# Design review: a minibinder against a DUF4431 domain-containing protein

The target is a DUF4431 domain-containing protein from Methyloceanibacter.

Target sequence: MKHATWLLSLILMLAASSAQAASCLQANAPGEIAEGRLSLGQFEDAAGRPEQAFILTLPAPACLEGSEETDNIGDVATIHVYALDETLSAALRKFVGKEVQVRGTPFGAHTAHHHAPIMMDISEIDEI

Starting binder sequence: DELLREIFEEEFERILRIAKEVGVIEEDDEEEEERMREHFEKQLEKFLEEVKDVEDEELKIEALKLLMYRLAVQWAPHSDERKRLLAQ

A model of the two together, with the target as the first chain:
Amino acid sequence: MKHATWLLSLILMLAASSAQAASCLQANAPGEIAEGRLSLGQFEDAAGRPEQAFILTLPAPACLEGSEETDNIGDVATIHVYALDETLSAALRKFVGKEVQVRGTPFGAHTAHHHAPIMMDISEIDEI
Amino acid sequence: DELLREIFEEEFERILRIAKEVGVIEEDDEEEEERMREHFEKQLEKFLEEVKDVEDEELKIEALKLLMYRLAVQWAPHSDERKRLLAQ
Repeated sequence: MKHATWLLSLILMLAASSAQAASCLQANAPGEIAEGRLSLGQFEDAAGRPEQAFILTLPAPACLEGSEETDNIGDVATIHVYALDETLSAALRKFVGKEVQVRGTPFGAHTAHHHAPIMMDISEIDEI
Repeated sequence: DELLREIFEEEFERILRIAKEVGVIEEDDEEEEERMREHFEKQLEKFLEEVKDVEDEELKIEALKLLMYRLAVQWAPHSDERKRLLAQ
């Protein structure tokens, strides 16, 4: 009983350390993972014209690390997700209102069409 | 590097023209145009460093065009149609 309790505590501490050490998404790295509730937000472009964006609301804040100044983002609660692949774009529309896991390439917002501090070009989406 | 930079300039001018035509960059927004150019140029320099030891020129050209497409669609995350037009 003492050994099992001690081992569980050690495993939990290692898991927490690993999660904390890997808490920042790596800018421009493919295959980064984020999870949260997907919604379709209403925004405006630079000319004030309405446009929509898929927003992933995270259960815990995320950060972004990268070599570019714009790719270093402190703790934020939302990611703007989009897809190059039209099948994935359709999946995003289908999963609005759901809890999802996305995999893709994160980067820092840098245009008027970016509606969260962290962007993600997704390669995968799954309902969780 | 000289051929890749020439291809970059040709692709960038095409991308910028289309971006203005589809309205993801306003025709008279010189600051956004300059930000786009600066962003693409920074990514070009990183790309050239990454492929400096690659001997296959055709592979490098195709990789550059793919990079520039992925950069261009960052200006149109909201629209599949605009992403398609930028890819042409």

All structures and effects on binding here are computed predictions, not measurements.

## The edges near target R49 and E68

The first design combines the binder mutations E26F and K42F, and is predicted to weaken binding. In the starting binder, loop residue E26 rests against target A47 and forms a salt bridge with target R49. Phenylalanine cannot pair with that charge and finds no lasting partner. On helix 2, F42 lies against target E68, which the lysine only grazed, while binder V24 loses its packing against target H113. The lost charge pair is a plausible cost, though the mutations are not separated. The starting design remains the parent.

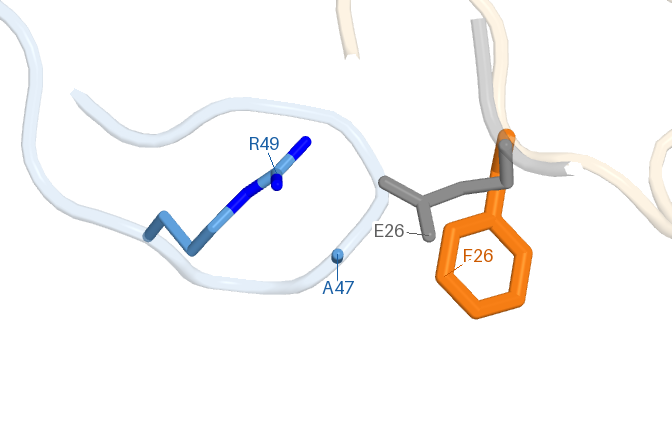
E26F beside target A47 and R49, with the old side chain in gray, the new one in orange and target residues in blue. Each close-up shows one of several predicted models, with close polar atoms joined by dashes; the discussion ignores those that don't recur across predictions.

Pairing K42G with W75Y has a strongly negative predicted effect. The parent's W75, on helix 3, lies against target H110 and T111, but the variant cannot be placed reliably, so its contacts are unknown. Glycine may loosen helix 2, and tyrosine offers less ring surface than tryptophan. Neither mutation is kept.

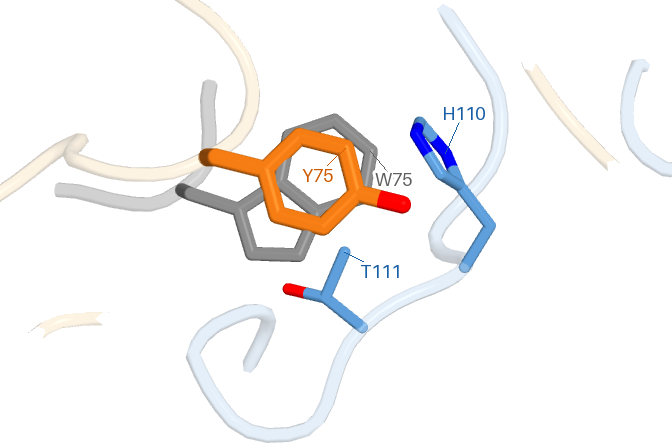
W75Y with target H110 and T111.

## The loop after helix 3 and the start of helix 4

The design carrying E50A and H78N outperforms the parent in silico. Binder position 50 has no stable target contact in either form. In the loop, H78 leaned on target E51 and H113, whereas N78 sits against target A53 and hydrogen-bonds to target H80. Nearby, binder V73 gains packing against target Y82, and binder K83 trades contact with target L84 for a hydrogen bond to the backbone of target A83. A compact amide probably suits this polar site better than a ring, although E50A could help by stabilizing helix 2. Both mutations enter the new parent.

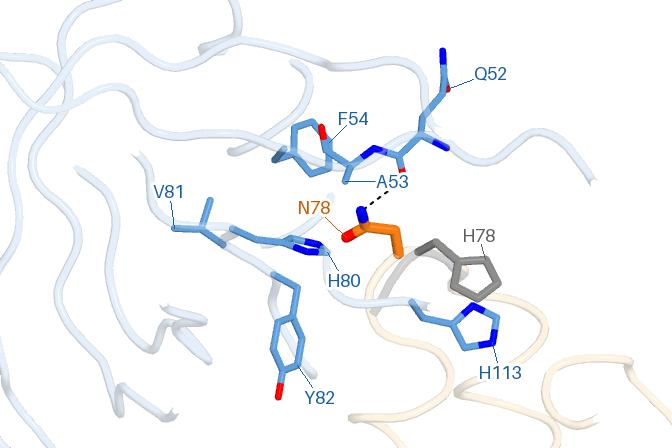
H78N among target A53, H80, Y82 and H113.

P77A with D80Y is predicted to weaken binding sharply, and no dependable bound arrangement emerges. In the parent, P77 nestles against target Y82 and H113, while D80 on helix 4 hydrogen-bonds to target S89 and pairs with target R93. The design removes both proline's backbone restraint and aspartate's charge, and either loss could matter. It is dropped.

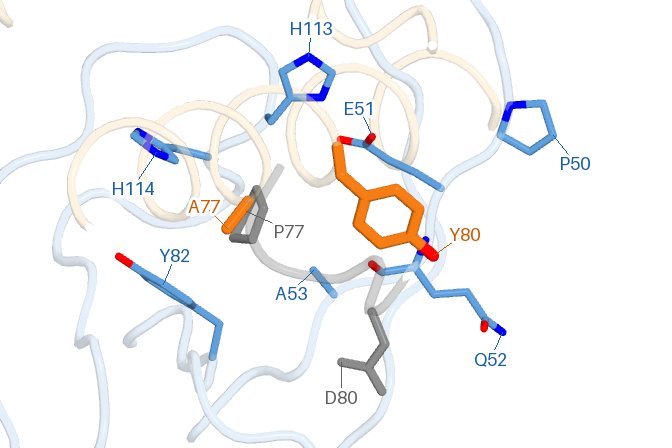
P77A and D80Y laid onto the parent's pose, with target residues including E51, Y82, H113 and H114.

At the same positions, P77Y with D80N underperforms in silico by a wide margin. Again there is no trustworthy complex to inspect. Asparagine retains aspartate's size but cannot form its salt bridge with target R93, and tyrosine puts a large side chain where a compact ring sat. The loop may need proline, helix 4 may need the acid, or both. The parent is unchanged.

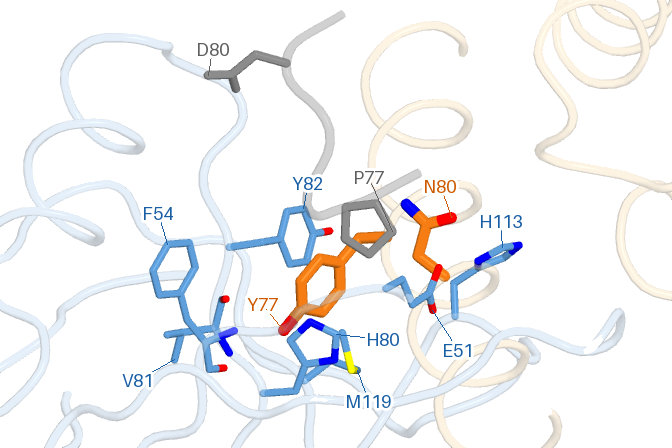
P77Y and D80N superimposed on the parent's pose, with target H80, Y82, H113 and M119.

## Target R49, E68 and the histidine-rich loop

For E26F with E32Q, the predicted effect is negative. This time F26 lies against target A47 and R49, but the salt bridge is gone. Binder E32 only brushed target T111 and A112, and Q32 holds no contact. Since position 32 contributed little directly, the likelier reading is that aromatic packing does not replace the acid at position 26. Both mutations are discarded.

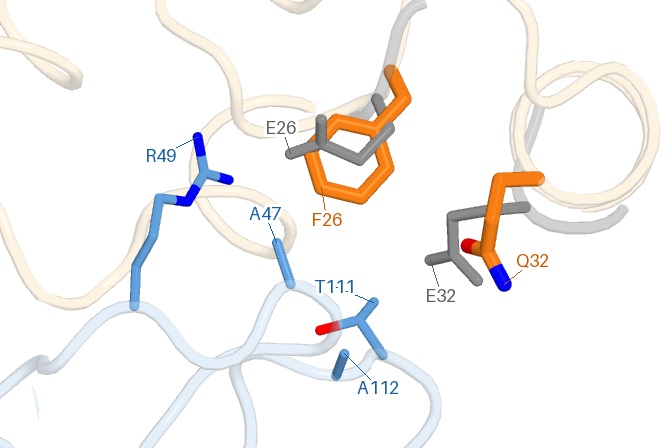
E26F and E32Q with target A47, R49, T111 and A112.

Together, Q74R and W75Y are predicted to weaken binding greatly. Binder R74 keeps the packing against target F107 and the backbone hydrogen bond to target H114, but bonds to target N28 in place of H110. Binder Y75 still covers target H110 and T111. The whole binder shifts, and its G23, V24 and E26 lose their polar links to target R49 and H113. The longer, charged arginine may drive this displacement, though the pair cannot establish that. Neither is carried forward.

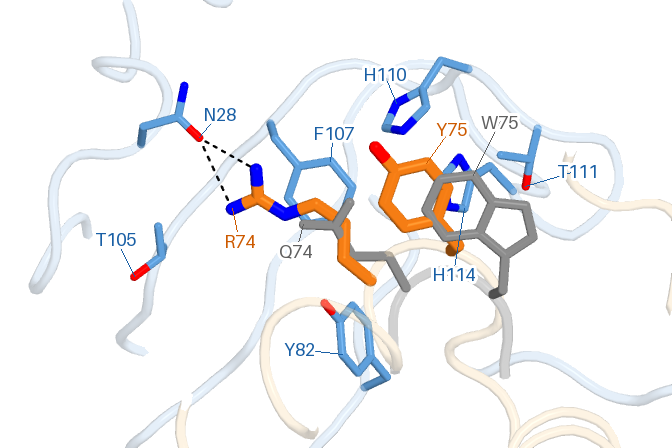
Q74R and W75Y amid target N28, F107, H110, T111 and H114.

The combination of E26A and K42F underperforms in silico. Alanine gives up the contacts with target A47 and R49. In this parent, K42 forms a salt bridge with target E68; F42 keeps only the packing, and binder K46 loses its own bridge to that glutamate. Both edges appear to prefer complementary charges to nonpolar side chains, and the parent stands.

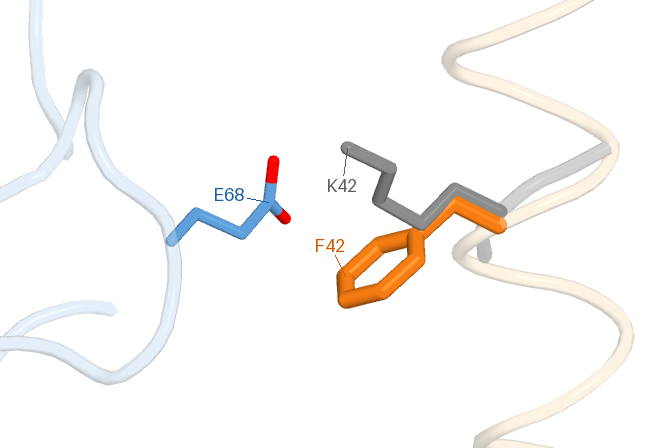
K42F next to target E68.

W75Y alone has a negative predicted effect. The tyrosine still meets target T111 but no longer lies against target H110, suggesting that tryptophan's larger ring spans the two more effectively. The penalty is smaller than in either paired design containing W75Y, so K42G and Q74R probably added costs of their own. W75 stays.

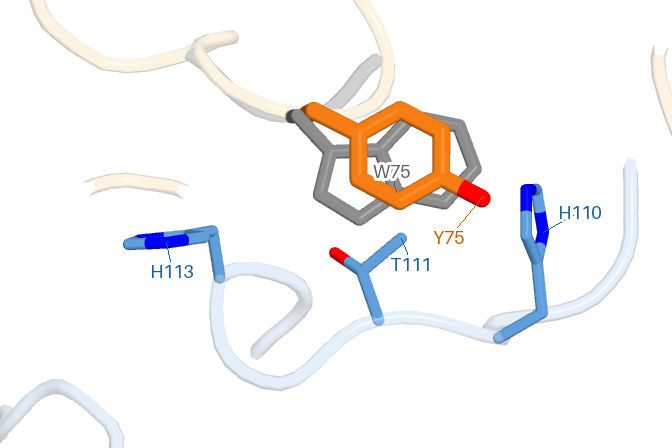
W75Y alongside target H110, T111 and H113.

H39F, on helix 2, is predicted to strengthen binding. Both rings sit against target H110, and binder Q74 gains a backbone hydrogen bond to target T111. As the only mutation, H39F earns the credit. A nonpolar ring of similar size may fit more snugly against the histidine and cost less to remove from water. This design becomes the parent.

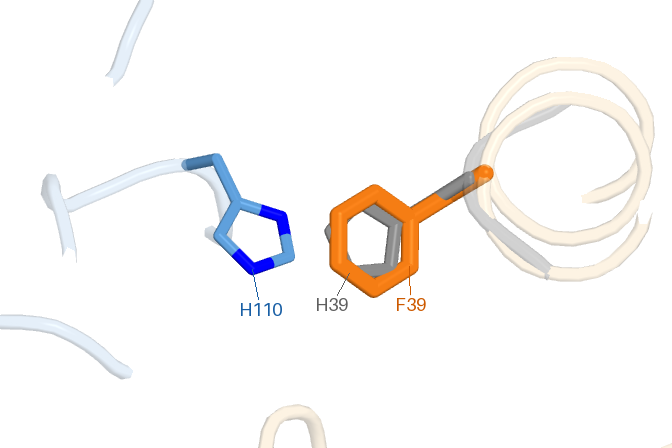
H39F against target H110.

With F39K and P77V, the predicted effect is strongly negative, and the binder has no reliable placement. Lysine replaces the ring facing target H110 with a flexible, charged chain. Valine keeps position 77 nonpolar but lacks the closed ring that met target Y82 and H113. Every replacement of P77 has now left the binding mode uncertain, which points to the proline, although each came with another mutation. The parent is retained.

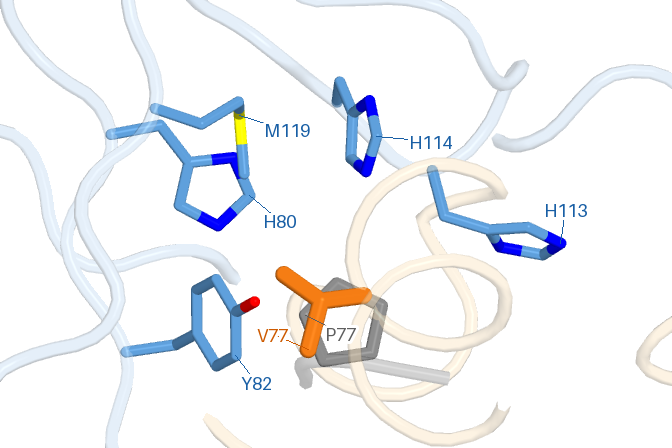
P77V overlaid on the parent's pose, near target H80, Y82, H113 and H114.

V24F plus K83E is predicted to weaken binding. F24 preserves the backbone hydrogen bond to target H113 but loses valine's packing there. E83 cannot donate lysine's hydrogen bond to the backbone of target A83. Binder Y69 also leaves target L84, and binder K46 loses its bridge to target E68. New packing by binder A76 and P77 apparently does not compensate, and the design is set aside.

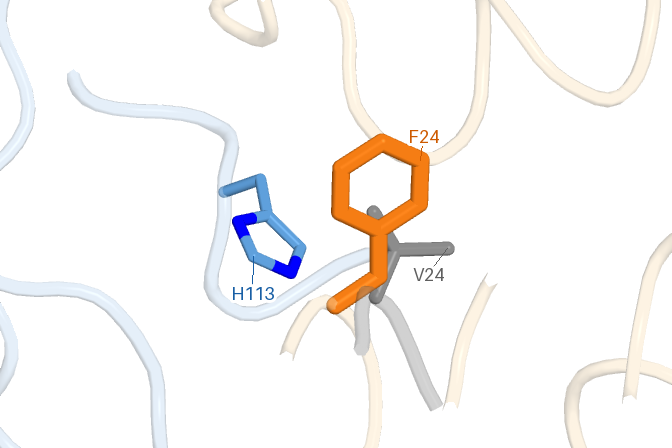
V24F beside target H113.

The design with F39H and Q74E performs about level with the parent in silico. H39 still touches target H110, and E74 reproduces glutamine's contacts with target F107, H110, T111 and H114, though binder W75 slips off target H110. Glutamate's similar length and ability to accept hydrogen bonds may explain the tolerance. It might even offset the reversal of H39F, but it is not tested alone. The parent keeps F39 and Q74.

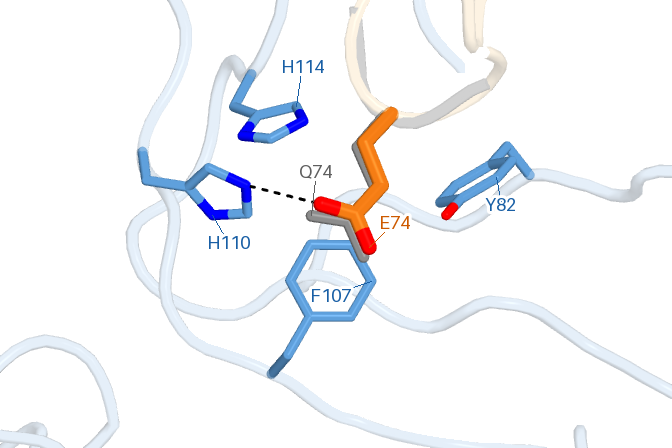
Q74E with target Y82, F107, H110 and H114.

V24Y with Q74T underperforms the parent in silico. Y24 retains valine's contacts with target H113. The shorter T74 still meets target F107 and H114, but loses the hydrogen bonds to target H110 and T111 and bonds to target Y82 instead. Binder K46 also parts from target E68. Taken with the arginine and glutamate variants, this suggests that position 74 needs a suitable reach to bond with target H110, though a cost from V24Y remains possible. Neither mutation is adopted.

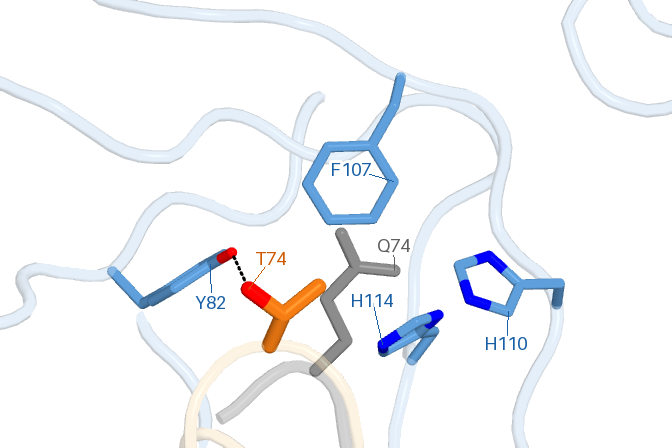
Q74T among target Y82, F107, H110 and H114.

## The polar sites at target H80 and R93

N78I combined with D80R is predicted to weaken binding severely. In the current parent, N78 hydrogen-bonds to target E51, H80 and the backbone of H113, which an isoleucine side chain cannot do. D80R puts a positive charge where an acid paired with target R93. Neither new residue holds a contact, and the binder moves, losing interactions with target E68, L84 and H113 elsewhere. Either mutation could account for this, and both are rejected.

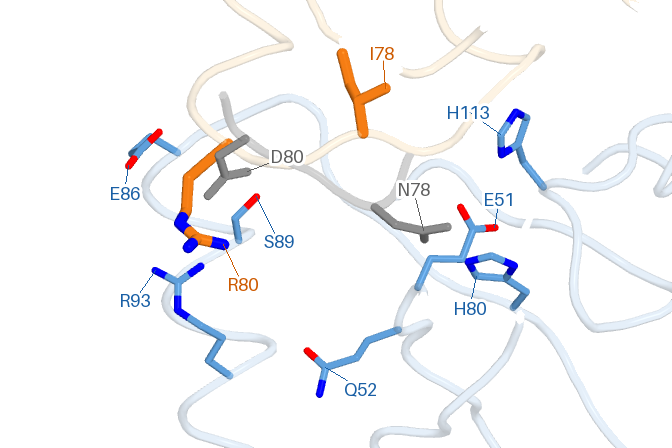
N78I and D80R with target E51, H80, S89, R93 and H113.

## Helices 1 and 2 and their connecting loop

I25V is predicted to leave binding essentially unchanged. Although it lies between contacting binder residues, position 25 engages the target with neither side chain. A like-charge approach between binder R82 and target R49 disappears without evident benefit. The parent keeps I25.

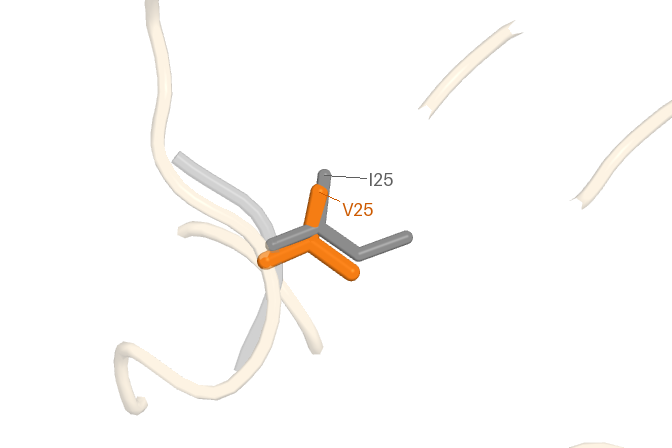
I25V, with no target residue near enough to draw.

The predicted effect of Q43E is neutral. Neither the amide nor the acid at this helix 2 position makes a persistent target contact, which fits the lack of change. Q43 is retained.

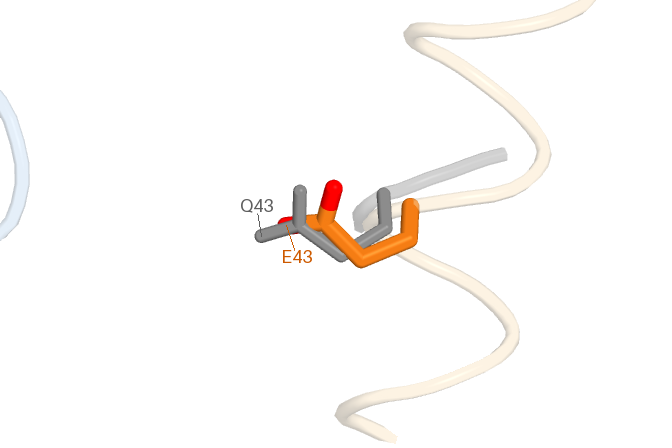
Q43E, with no target residue within drawing range.

E6R together with E34R outperforms the parent in silico. These positions, on helices 1 and 2, have no stable target contact before or after. Elsewhere, binder Y69 gains a hydrogen bond to the backbone of target L84, binder E26 settles against target A47, and the backbone bond to target T111 passes from binder Q74 to W75. Some packing by binder P77 and D80 is lost. The contacts do not clearly explain the gain, which may reflect overall charge or helix stability. Both mutations are kept.

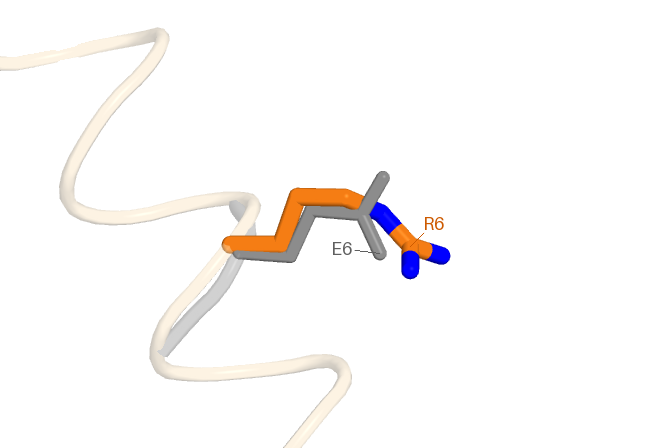
E6R with the old binder laid onto the new pose and no target residue close enough to show.

## The whole interface

The best design carries E6R, E34R, H39F, E50A and H78N. It far outperforms the starting binder in silico, and its interface is predicted with confidence.

Final binder sequence: DELLRRIFEEEFERILRIAKEVGVIEEDDEEEERRMREFFEKQLEKFLEAVKDVEDEELKIEALKLLMYRLAVQWAPNSDERKRLLAQ

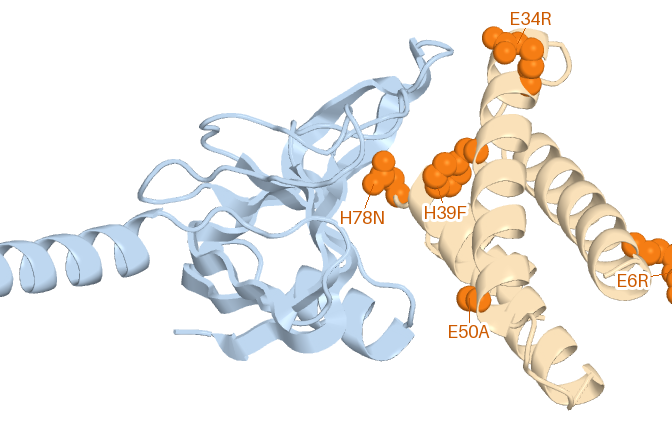
The final complex, with the target in pale blue, the binder in pale orange and side chains that differ from the start as orange spheres.

The predictions favor an interface centered on binder helix 3 and the loop after it. Binder Y69, R70 and V73 cover target L84, though none was varied. Target H110 appears best served by phenylalanine at binder position 39 and tryptophan at 75, both supported by single mutations, and by a hydrogen-bonding side chain of glutamine's length at 74. In the binder loop, the favored residues are proline at 77, against target Y82, and a small polar amide at 78, bonding to target E51 and H80.

Around this center, the predictions favor complementary charges: binder K42 and K46 toward target E68, binder D80 toward target R93, and binder R84 toward target E86. They also favor keeping the binder's compact V24, its hydrogen-bond donor K83 and its acidic E26, although the bridge from E26 to target R49 is absent from the final model. These preferences rest on paired mutations or on contacts alone.

The changes to avoid, on this computed evidence, are replacing binder P77, shrinking W75, altering the reach of Q74, making position 78 hydrophobic, and removing or reversing the charges at 26, 42, 80 and 83. Positions away from the contact surface appear more tolerant and may offer indirect gains.